This site on a YokE-like PH domain-containing protein from Alkalicoccobacillus poses a problem of mixed chemistry. A helix presents hydrophobic side chains beside polar ones, while the nearby strands and loops carry both positive and negative charges. A binder has to cover the greasy patches without leaving buried polar groups short of partners.

Target sequence: MNTFKEQVAPLGKTYLLVYSKHLETLQSLLDSDENILTIGAQSIKRNRIFAITESRLIIVTFDGKGKEHQIFEQDKIQNIRVKPKMLYYDVSFNYNEEKYNYFPEEGIKLFSPITGSEVHN

Starting nanobody (VHH): QVQLVETGGGLVQAGGSLRLSCATSGFTFDDYYDGWYRQAPGKERELVASISNDGITNYADSVKGRFTISRDNAKNTISLEMNSLKPDDTAVYYCNIIGFGGRPGDNWGQGTQVTVSS

The two are predicted to dock like this:
Amino acid sequence: MNTFKEQVAPLGKTYLLVYSKHLETLQSLLDSDENILTIGAQSIKRNRIFAITESRLIIVTFDGKGKEHQIFEQDKIQNIRVKPKMLYYDVSFNYNEEKYNYFPEEGIKLFSPITGSEVHN
Amino acid sequence: QVQLVETGGGLVQAGGSLRLSCATSGFTFDDYYDGWYRQAPGKERELVASISNDGITNYADSVKGRFTISRDNAKNTISLEMNSLKPDDTAVYYCNIIGFGGRPGDNWGQGTQVTVSS
């Protein structure tokens, strides 16, 4: 069982510092036995950290426009698309009949816990 | 193309203070963080402070509470106020952008030497 520090280490030393406040919030949102499978960052438009656990997608936003978080149950995420762009990935999905769109720096490995569960990839 | 000039270093006694400044030119920094790094002899360059374009700051544990990063958008400069300096803070200090993946910009300035004597 990996510690929280070990689970977020893939962000790298620089991003561990830069996103340290996002990570404090992320840690507080995890259940005690919940493990992060993948983690990623968005620095375009908004400053966000994405964590995908065994059961959830957790997104923490903290920048000059505000701070908020969103939590999605993985089994309710539908129609996920991960599309490469020049400087980021364009990721979209539906959740409870609403469409969501995010722009992580890297999207394929980050969202693989969800896209790998979809038959049509 | 991007020019980075660090100033404000010097020799100071332990417990003293210094203010570093970094002038940037060549383009406007949008959507990224900026930071102060330091490199002591024989060690890797390490990020010690970051500031976002809208003013959110973060610090390495080793300097938290003693160092303050700030930005002056009108002058396109960032600064590092260093208080309660310790001999372990002795290093060359550099500024740079913090780009995608946490990668610093390709161009480094000469840096400014900070030497803290006991």

Numbering is sequential along each chain and follows no antibody scheme. Every structure and effect described here comes from computational prediction, and none has been measured.

At the start, the binder's Tyr33 (CDR1), Leu47 (framework), Asn58 (CDR2) and Ile98 (CDR3) lie against the target helix that runs from Thr14 to Lys21. CDR2 also reaches target Phe62, Asp63 and Gly64, and CDR3 extends to target Ile44, Leu87 and Glu105.

## Variant 1: S52T

Introduced into the starting binder, S52T is a predicted improvement for binding. Ser52 in CDR2 has no steady target contact, whereas threonine grazes target Asn47, and binder Tyr33 gains packing against target Ser43. The added methyl group may help settle the loop while keeping the hydroxyl, though so light a contact explains little. S52T is carried forward.

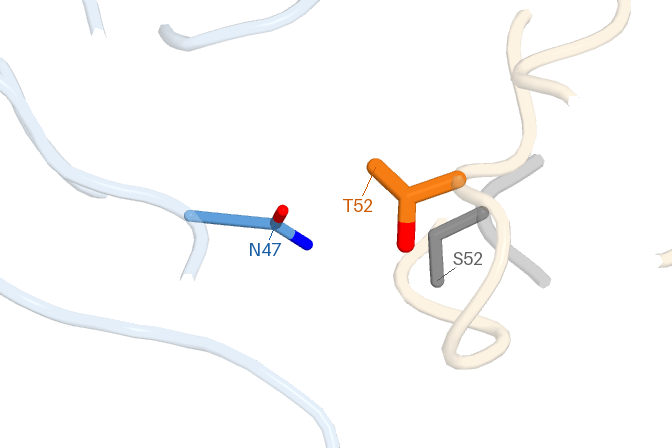
S52T beside target Asn47, with the old side chain gray, the new one orange and target residues blue, as in all close-ups. Each close-up shows one of several predicted models, with close polar atoms joined by dashes; a bond that most other predictions lack is treated as absent in the text.

## Variant 2: D54H and G99F

With D54H and G99F, the design is predicted to fall far behind the best design so far. In CDR2, Asp54 sits against target Asp63 and Gly64, putting like charges together. Histidine removes that pairing, touches target Lys45, Arg46, Asn47 and Asp63, and hydrogen-bonds to the backbone of Ser43 and Gly64. In CDR3, position 99 only brushes target Tyr15 with either residue. Binder Tyr33 loses its packing on target Asn47, but the mostly richer contacts do not explain the drop. Neither mutation is kept.

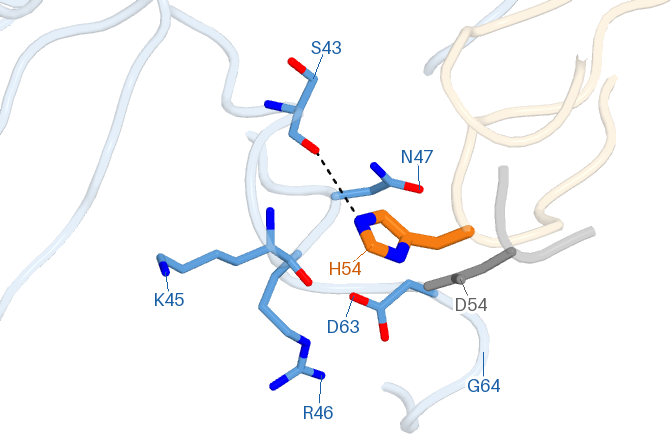
D54H with target Ser43, Lys45, Arg46, Asn47, Asp63 and Gly64.

## Variant 3: D54N and N58D

If the binder is given D54N and N58D, it will likely bind much worse, and no reliable pose emerges. The pair removes an acid near target Asp63 but adds one at the helix, where binder Asn58 hydrogen-bonds to target Ser20 and the Val18 backbone. Aspartate cannot donate a hydrogen bond to a backbone carbonyl, a plausible cost that this pair does not isolate. Both are dropped.

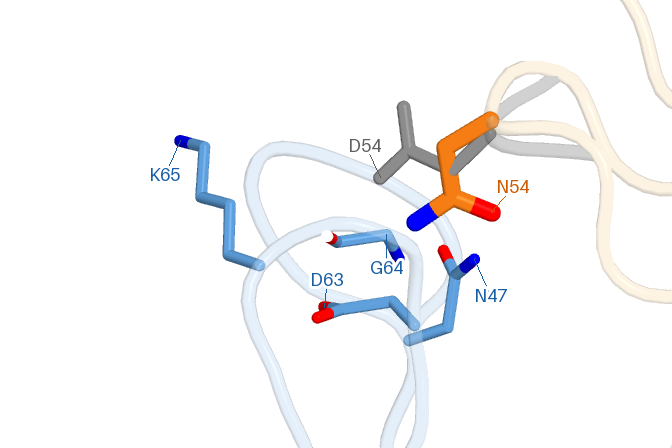
D54N laid onto the earlier design's pose, near target Asn47, Asp63, Gly64 and Lys65.

## Variant 4: Y33V and T57S

The binding outlook for Y33V with T57S is likely negative. Binder Tyr33 packs against target Val18, Ser43 and Asn47 and hydrogen-bonds to Tyr19 and Asn47, while valine reaches only Val18. In CDR2, Ser57 preserves the backbone hydrogen bond from Thr57 to target Lys21. Small gains elsewhere in CDR2 apparently cannot replace the polar ring, the likelier source of the loss. The pair is set aside.

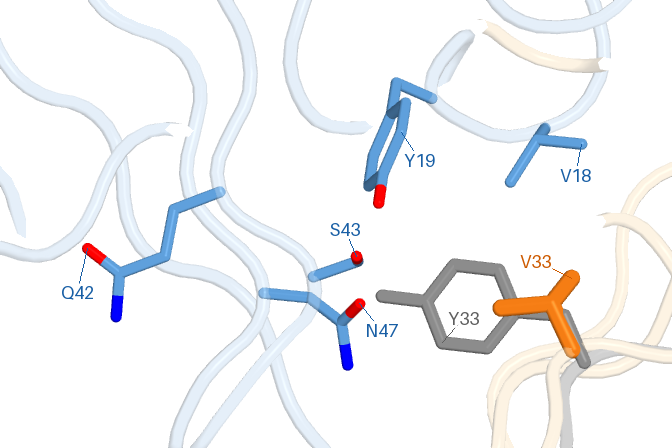
Y33V with target Val18, Tyr19, Ser43 and Asn47.

## Variant 5: I56V and N58S

With I56V and N58S, predicted engagement with the target strengthens. Both shorten CDR2 side chains. Val56 touches target Phe62 as well as the Asp63 that isoleucine contacts. Ser58 gives up asparagine's contacts with target Ser20 and Lys21, but packs against Leu17 and Val18 and hydrogen-bonds to their backbone. Binder Asn53 also gains a hydrogen bond to target Asn47. Smaller residues may let the loop sit closer, and the two are carried forward together.

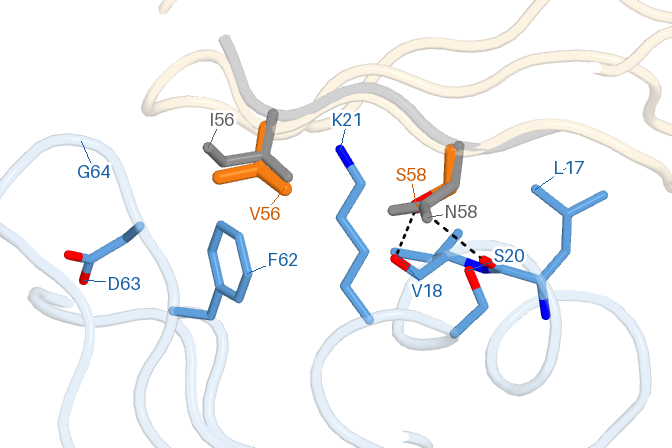
N58S and I56V with target Leu17, Val18, Ser20, Lys21, Phe62 and Asp63.

## Variant 6: Y33E and V56I

Introduced together, Y33E and V56I are a large predicted setback. Binder Glu33 keeps a hydrogen bond to target Tyr19 but loses the ring's packing and its bond to Asn47. Ile56 touches the same target residues as valine, Phe62 and Asp63. This suggests that the trouble lies mainly at 33, where a flexible acid replaces a ring beside hydrophobic target Val18. Neither is retained.

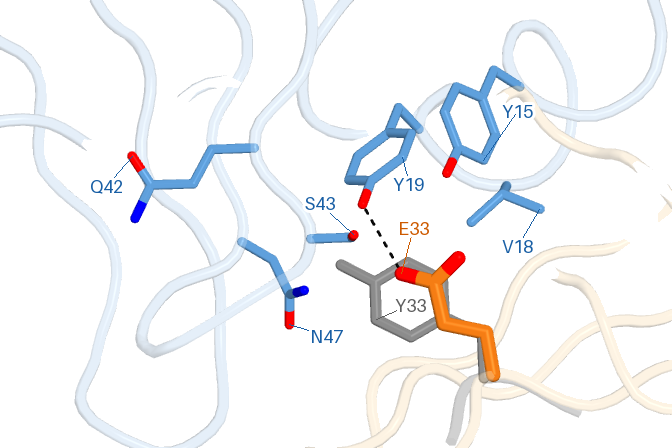
Y33E with target Val18, Tyr19, Ser43 and Asn47.

## Variant 7: G99F

On its own, G99F is predicted to underperform the best design so far. Binder Gly99 now makes a backbone hydrogen bond to target Tyr15, and phenylalanine reduces this to a glancing contact. The ring finds nothing to cover and may restrict the CDR3 backbone. It could therefore account for part of the loss in variant 2. Glycine stays.

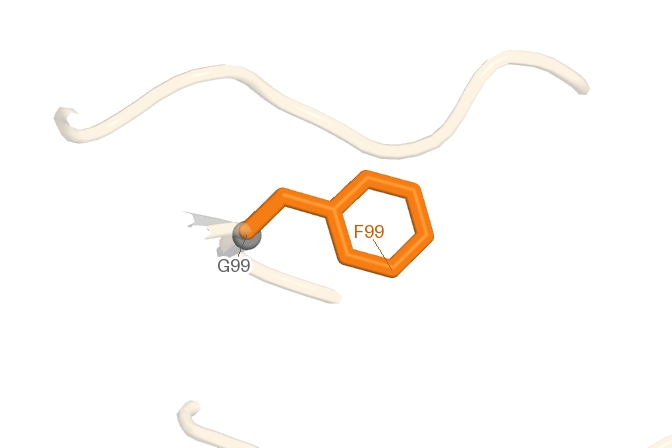
G99F, with no target residue close enough to be drawn.

## Variant 8: Y33L and S58L

Given Y33L and S58L, the binder is expected to bind far more weakly, and it cannot be placed on the target with confidence. Leucine side chains can replace neither the hydrogen bonds from binder Tyr33 to target Tyr19 and Asn47 nor those from Ser58 to the helix backbone. Either mutation could be responsible, and both are discarded.

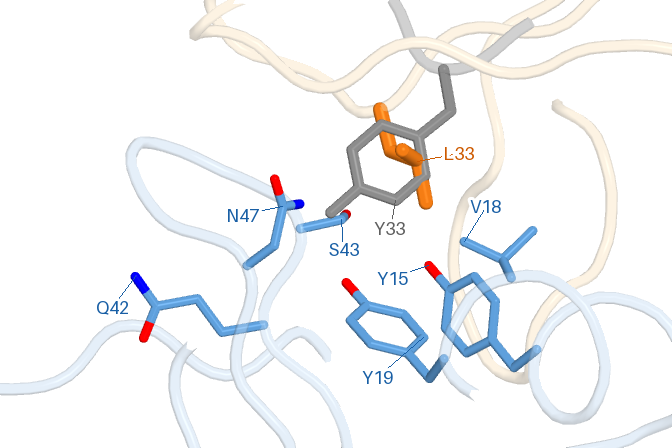
Y33L with target Val18, Tyr19, Ser43 and Asn47.

## Variant 9: T52E and F100L

For T52E with F100L, the predicted outlook is strongly negative, with no dependable pose. Glutamate brings length and charge to a position where binder Thr52 skims target Val18 and Asn47. Leucine replaces the CDR3 ring that rests on target Ile44, Leu87 and Glu105. Without a pose, their effects cannot be separated. Neither is kept.

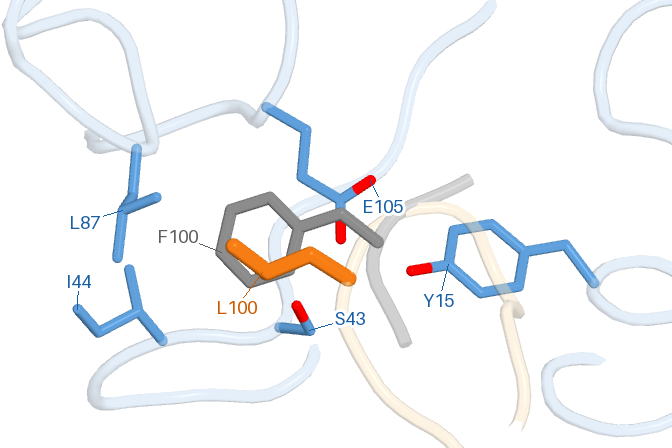
F100L with target Ile44, Leu87 and Glu105.

## Variant 10: Y59H

The Y59H variant's engagement with the target likely remains steady. Either ring at this CDR2 position only grazes target Leu17, so the swap probably has little to disturb. Tyr59 stays.

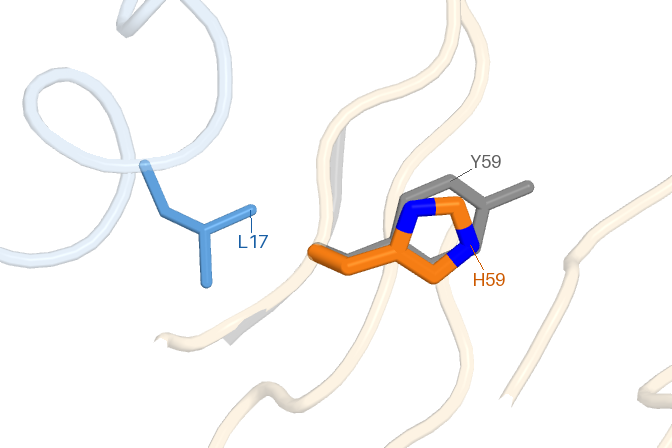
Y59H beside target Leu17.

## Variant 11: Y59W and G102I

Introduced into this binder, Y59W and G102I are a major setback for predicted binding, leaving no trustworthy pose. Position 59 is peripheral, although tryptophan is bulkier than either ring seen there. In CDR3, Gly102 hydrogen-bonds through its backbone to target Thr14, a close approach that branched isoleucine may obstruct. The glycine is the stronger suspect, but the pair cannot prove it. Both are dropped.

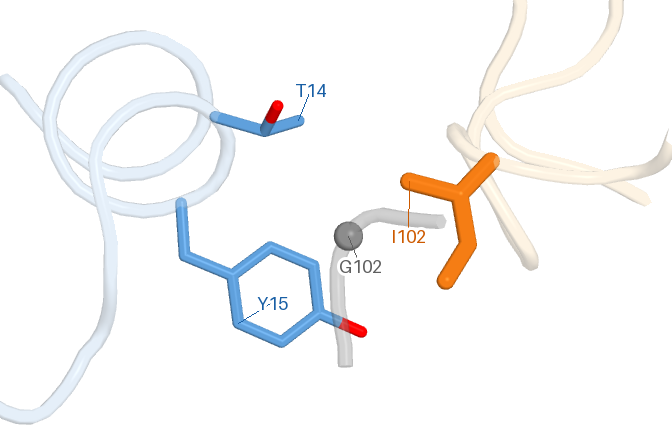
G102I laid onto the earlier design's pose, beside target Thr14 and Tyr15.

## Variant 12: Y33H and D54H

The combination of Y33H and D54H is predicted to outperform the best design so far. Binder His33 keeps the packing on target Val18 and Ser43 and the hydrogen bond to Tyr19, and trades Asn47 for a bond to Ser43. His54 removes the like charge beside target Asp63, packs against it and Asn47, and hydrogen-bonds to the Lys45 backbone. Binder Asn53 gains a bond to the target Ser43 backbone, while Phe100 leaves target Leu87.

Compact polar rings appear to suit this region. D54H also appears in the much poorer variant 2, however, so its value may depend on the accompanying changes. Both histidines are carried forward.

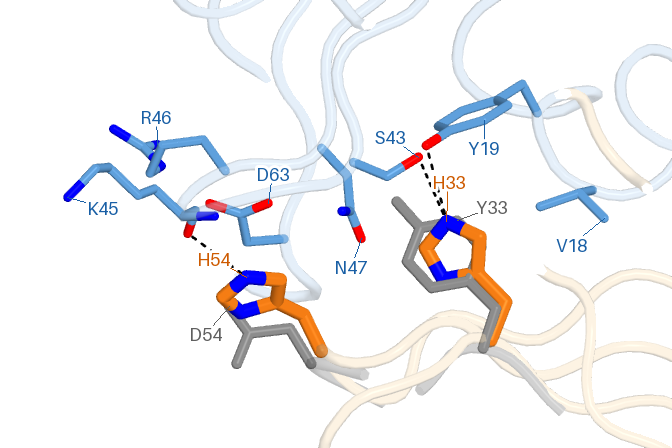
Y33H and D54H with target Val18, Tyr19, Ser43, Lys45, Asn47 and Asp63.

## Variant 13: G102N

If the binder is given G102N, it will likely bind much worse. Asparagine keeps the backbone bond to target Thr14, adds one to the Leu11 backbone, and touches Gly12, Thr14 and Tyr15. Meanwhile binder Ile98 loses target Val18. The extra contacts do not explain so large a loss. Together with variant 11, it suggests that CDR3 needs glycine's small size or backbone freedom here. Gly102 stays.

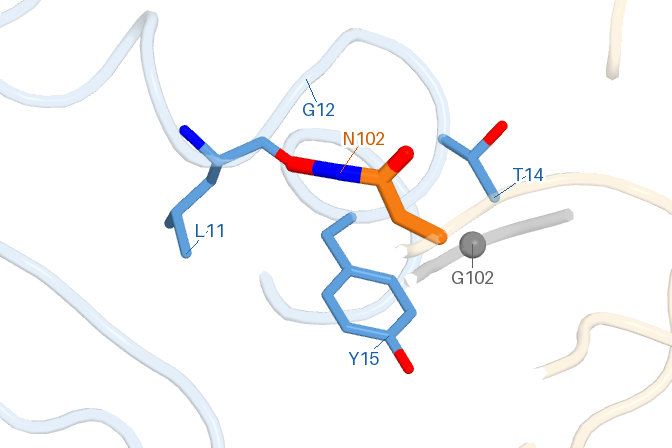
G102N with target Leu11, Gly12, Thr14 and Tyr15.

## Variant 14: S50H and S58T

The binding outlook for S50H with S58T is likely very poor. In CDR2, His50 presses on target Val18, which serine only brushes. Thr58 still touches target Leu17 but loses serine's hydrogen bonds to the Leu17 and Val18 backbone and, in the current pose, to Ser20. Binder His33 also shifts away from target Val18 and Tyr19. Added bulk at either position may push the binder off the helix. Neither is kept.

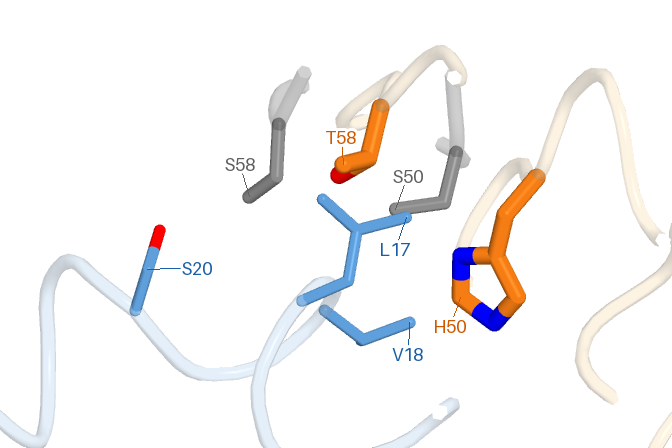
S58T and S50H with target Leu17, Val18 and Ser20.

## Variant 15: F100P and G101I

With F100P and G101I, predicted engagement holds about level. Binder Pro100 only skims target Tyr15 and Glu105, where phenylalanine packs against Glu105. Ile101 preserves glycine's backbone hydrogen bonds to both target residues. This part of CDR3 seems to work mainly through its backbone in the current design. With no gain, the pair is not adopted.

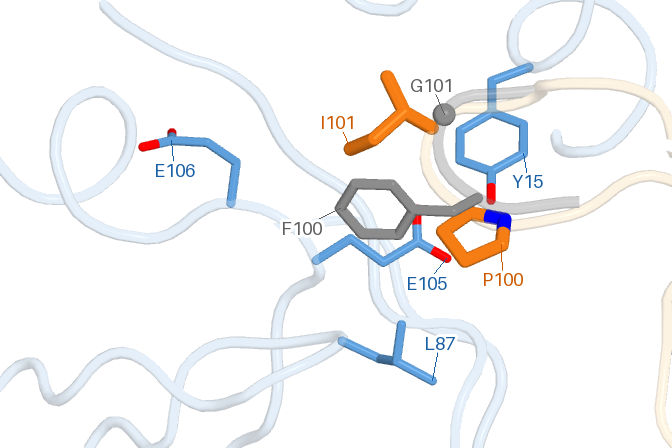
G101I and F100P with target Tyr15, Leu87 and Glu105.

## Variant 16: S50A and S58D

Introduced together, S50A and S58D are a severe predicted setback. Binder Ala50 brushes target Leu17 and Val18 just as serine does. Asp58 retains only packing on Leu17 and loses the hydrogen bonds to the helix, while binder His33 loses its bond to target Ser43. As in variant 3, a carboxylate facing backbone carbonyls is the likely liability. Both serines stay.

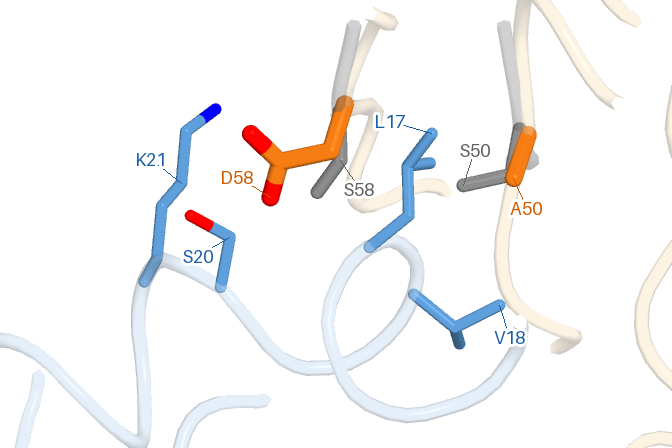
S58D and S50A with target Leu17, Val18, Ser20 and Lys21.

## Variant 17: T52I and N53R

The pair T52I and N53R is expected to trail the best design so far. Binder Thr52 and Asn53 now each hydrogen-bond to target Asn47. Ile52 offers only packing, against Asn47 and Asp63, and Arg53 keeps just the bond to the target Ser43 backbone. Both binder histidines lose contacts too. Short polar side chains seem better matched to the amide of Asn47, and the originals are retained.

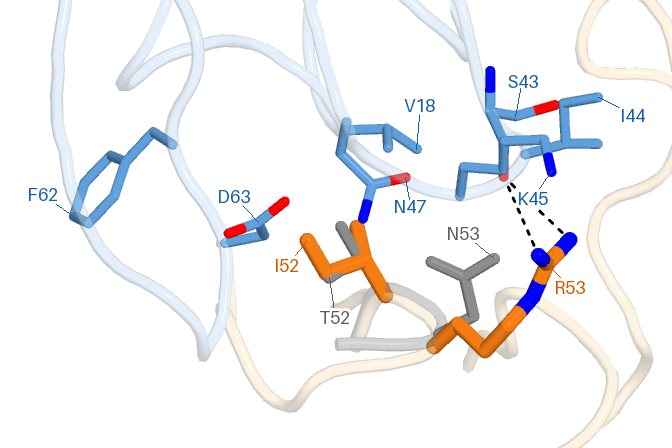
T52I and N53R with target Ser43, Lys45, Asn47 and Asp63.

## Variant 18: V56Y

Given V56Y, the binder is predicted to bind far worse. Tyrosine keeps target Phe62 but swaps Asp63 for Lys21. Binder Thr57 loses its backbone bond to target Lys21, and His33 loses target Val18 and its bond to Ser43. Binder Phe100 regains target Ile44 and Leu87, apparently to little benefit. The ring is probably too large for a spot that accepts valine or isoleucine. Val56 stays.

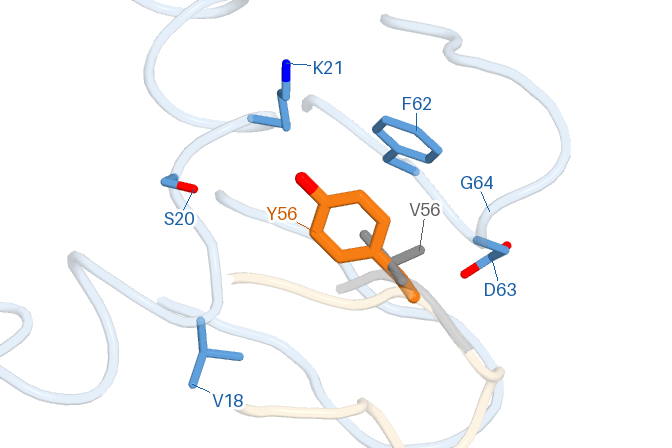
V56Y with target Lys21, Phe62 and Asp63.

## What the predictions favor

The best design overall is variant 12, which carries Y33H, S52T, D54H, I56V and N58S. Its modelled interface is confident, and it is predicted to bind far better than the start.

Final sequence: QVQLVETGGGLVQAGGSLRLSCATSGFTFDDYHDGWYRQAPGKERELVASITNHGVTSYADSVKGRFTISRDNAKNTISLEMNSLKPDDTAVYYCNIIGFGGRPGDNWGQGTQVTVSS

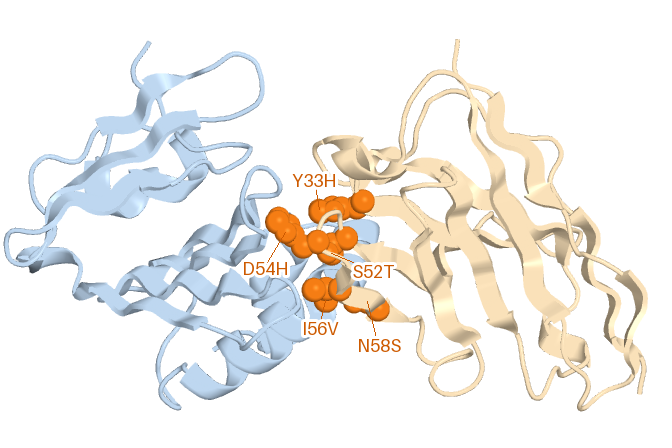
The whole final complex, with the target pale blue, the binder pale orange and side chains that differ from the start as orange spheres.

Along the target helix, the predictions favor a close fit. Binder Leu47 and Ile98 supply hydrophobic cover over target Thr14, Leu17 and Val18, while the backbone at 57 holds target Lys21. Position 58 does best with a small hydrogen-bond donor, serine. Position 33 favors a polar ring, histidine or tyrosine, that bridges target Val18, Tyr19 and Ser43.

Around target Asn47 and Asp63, the preferred set is threonine at 52, asparagine at 53, histidine at 54 alongside His33, and a compact aliphatic residue at 56. CDR3 contributes mostly backbone hydrogen bonds to target Thr14, Tyr15 and Glu105, and does best with glycine kept at 99 and 102. Histidine at 59 and the proline-isoleucine pair at 100 and 101 are tolerated.

The clearest things to avoid, each tested alone, are phenylalanine at 99, asparagine at 102 and tyrosine at 56. Paired mutations also argue, less directly, against acidic or aliphatic residues at 33, 52 and 58, and against added bulk at 50 or 58. Additional contacts are a poor guide here when they come at the expense of the hydrogen bonds and packing along the helix.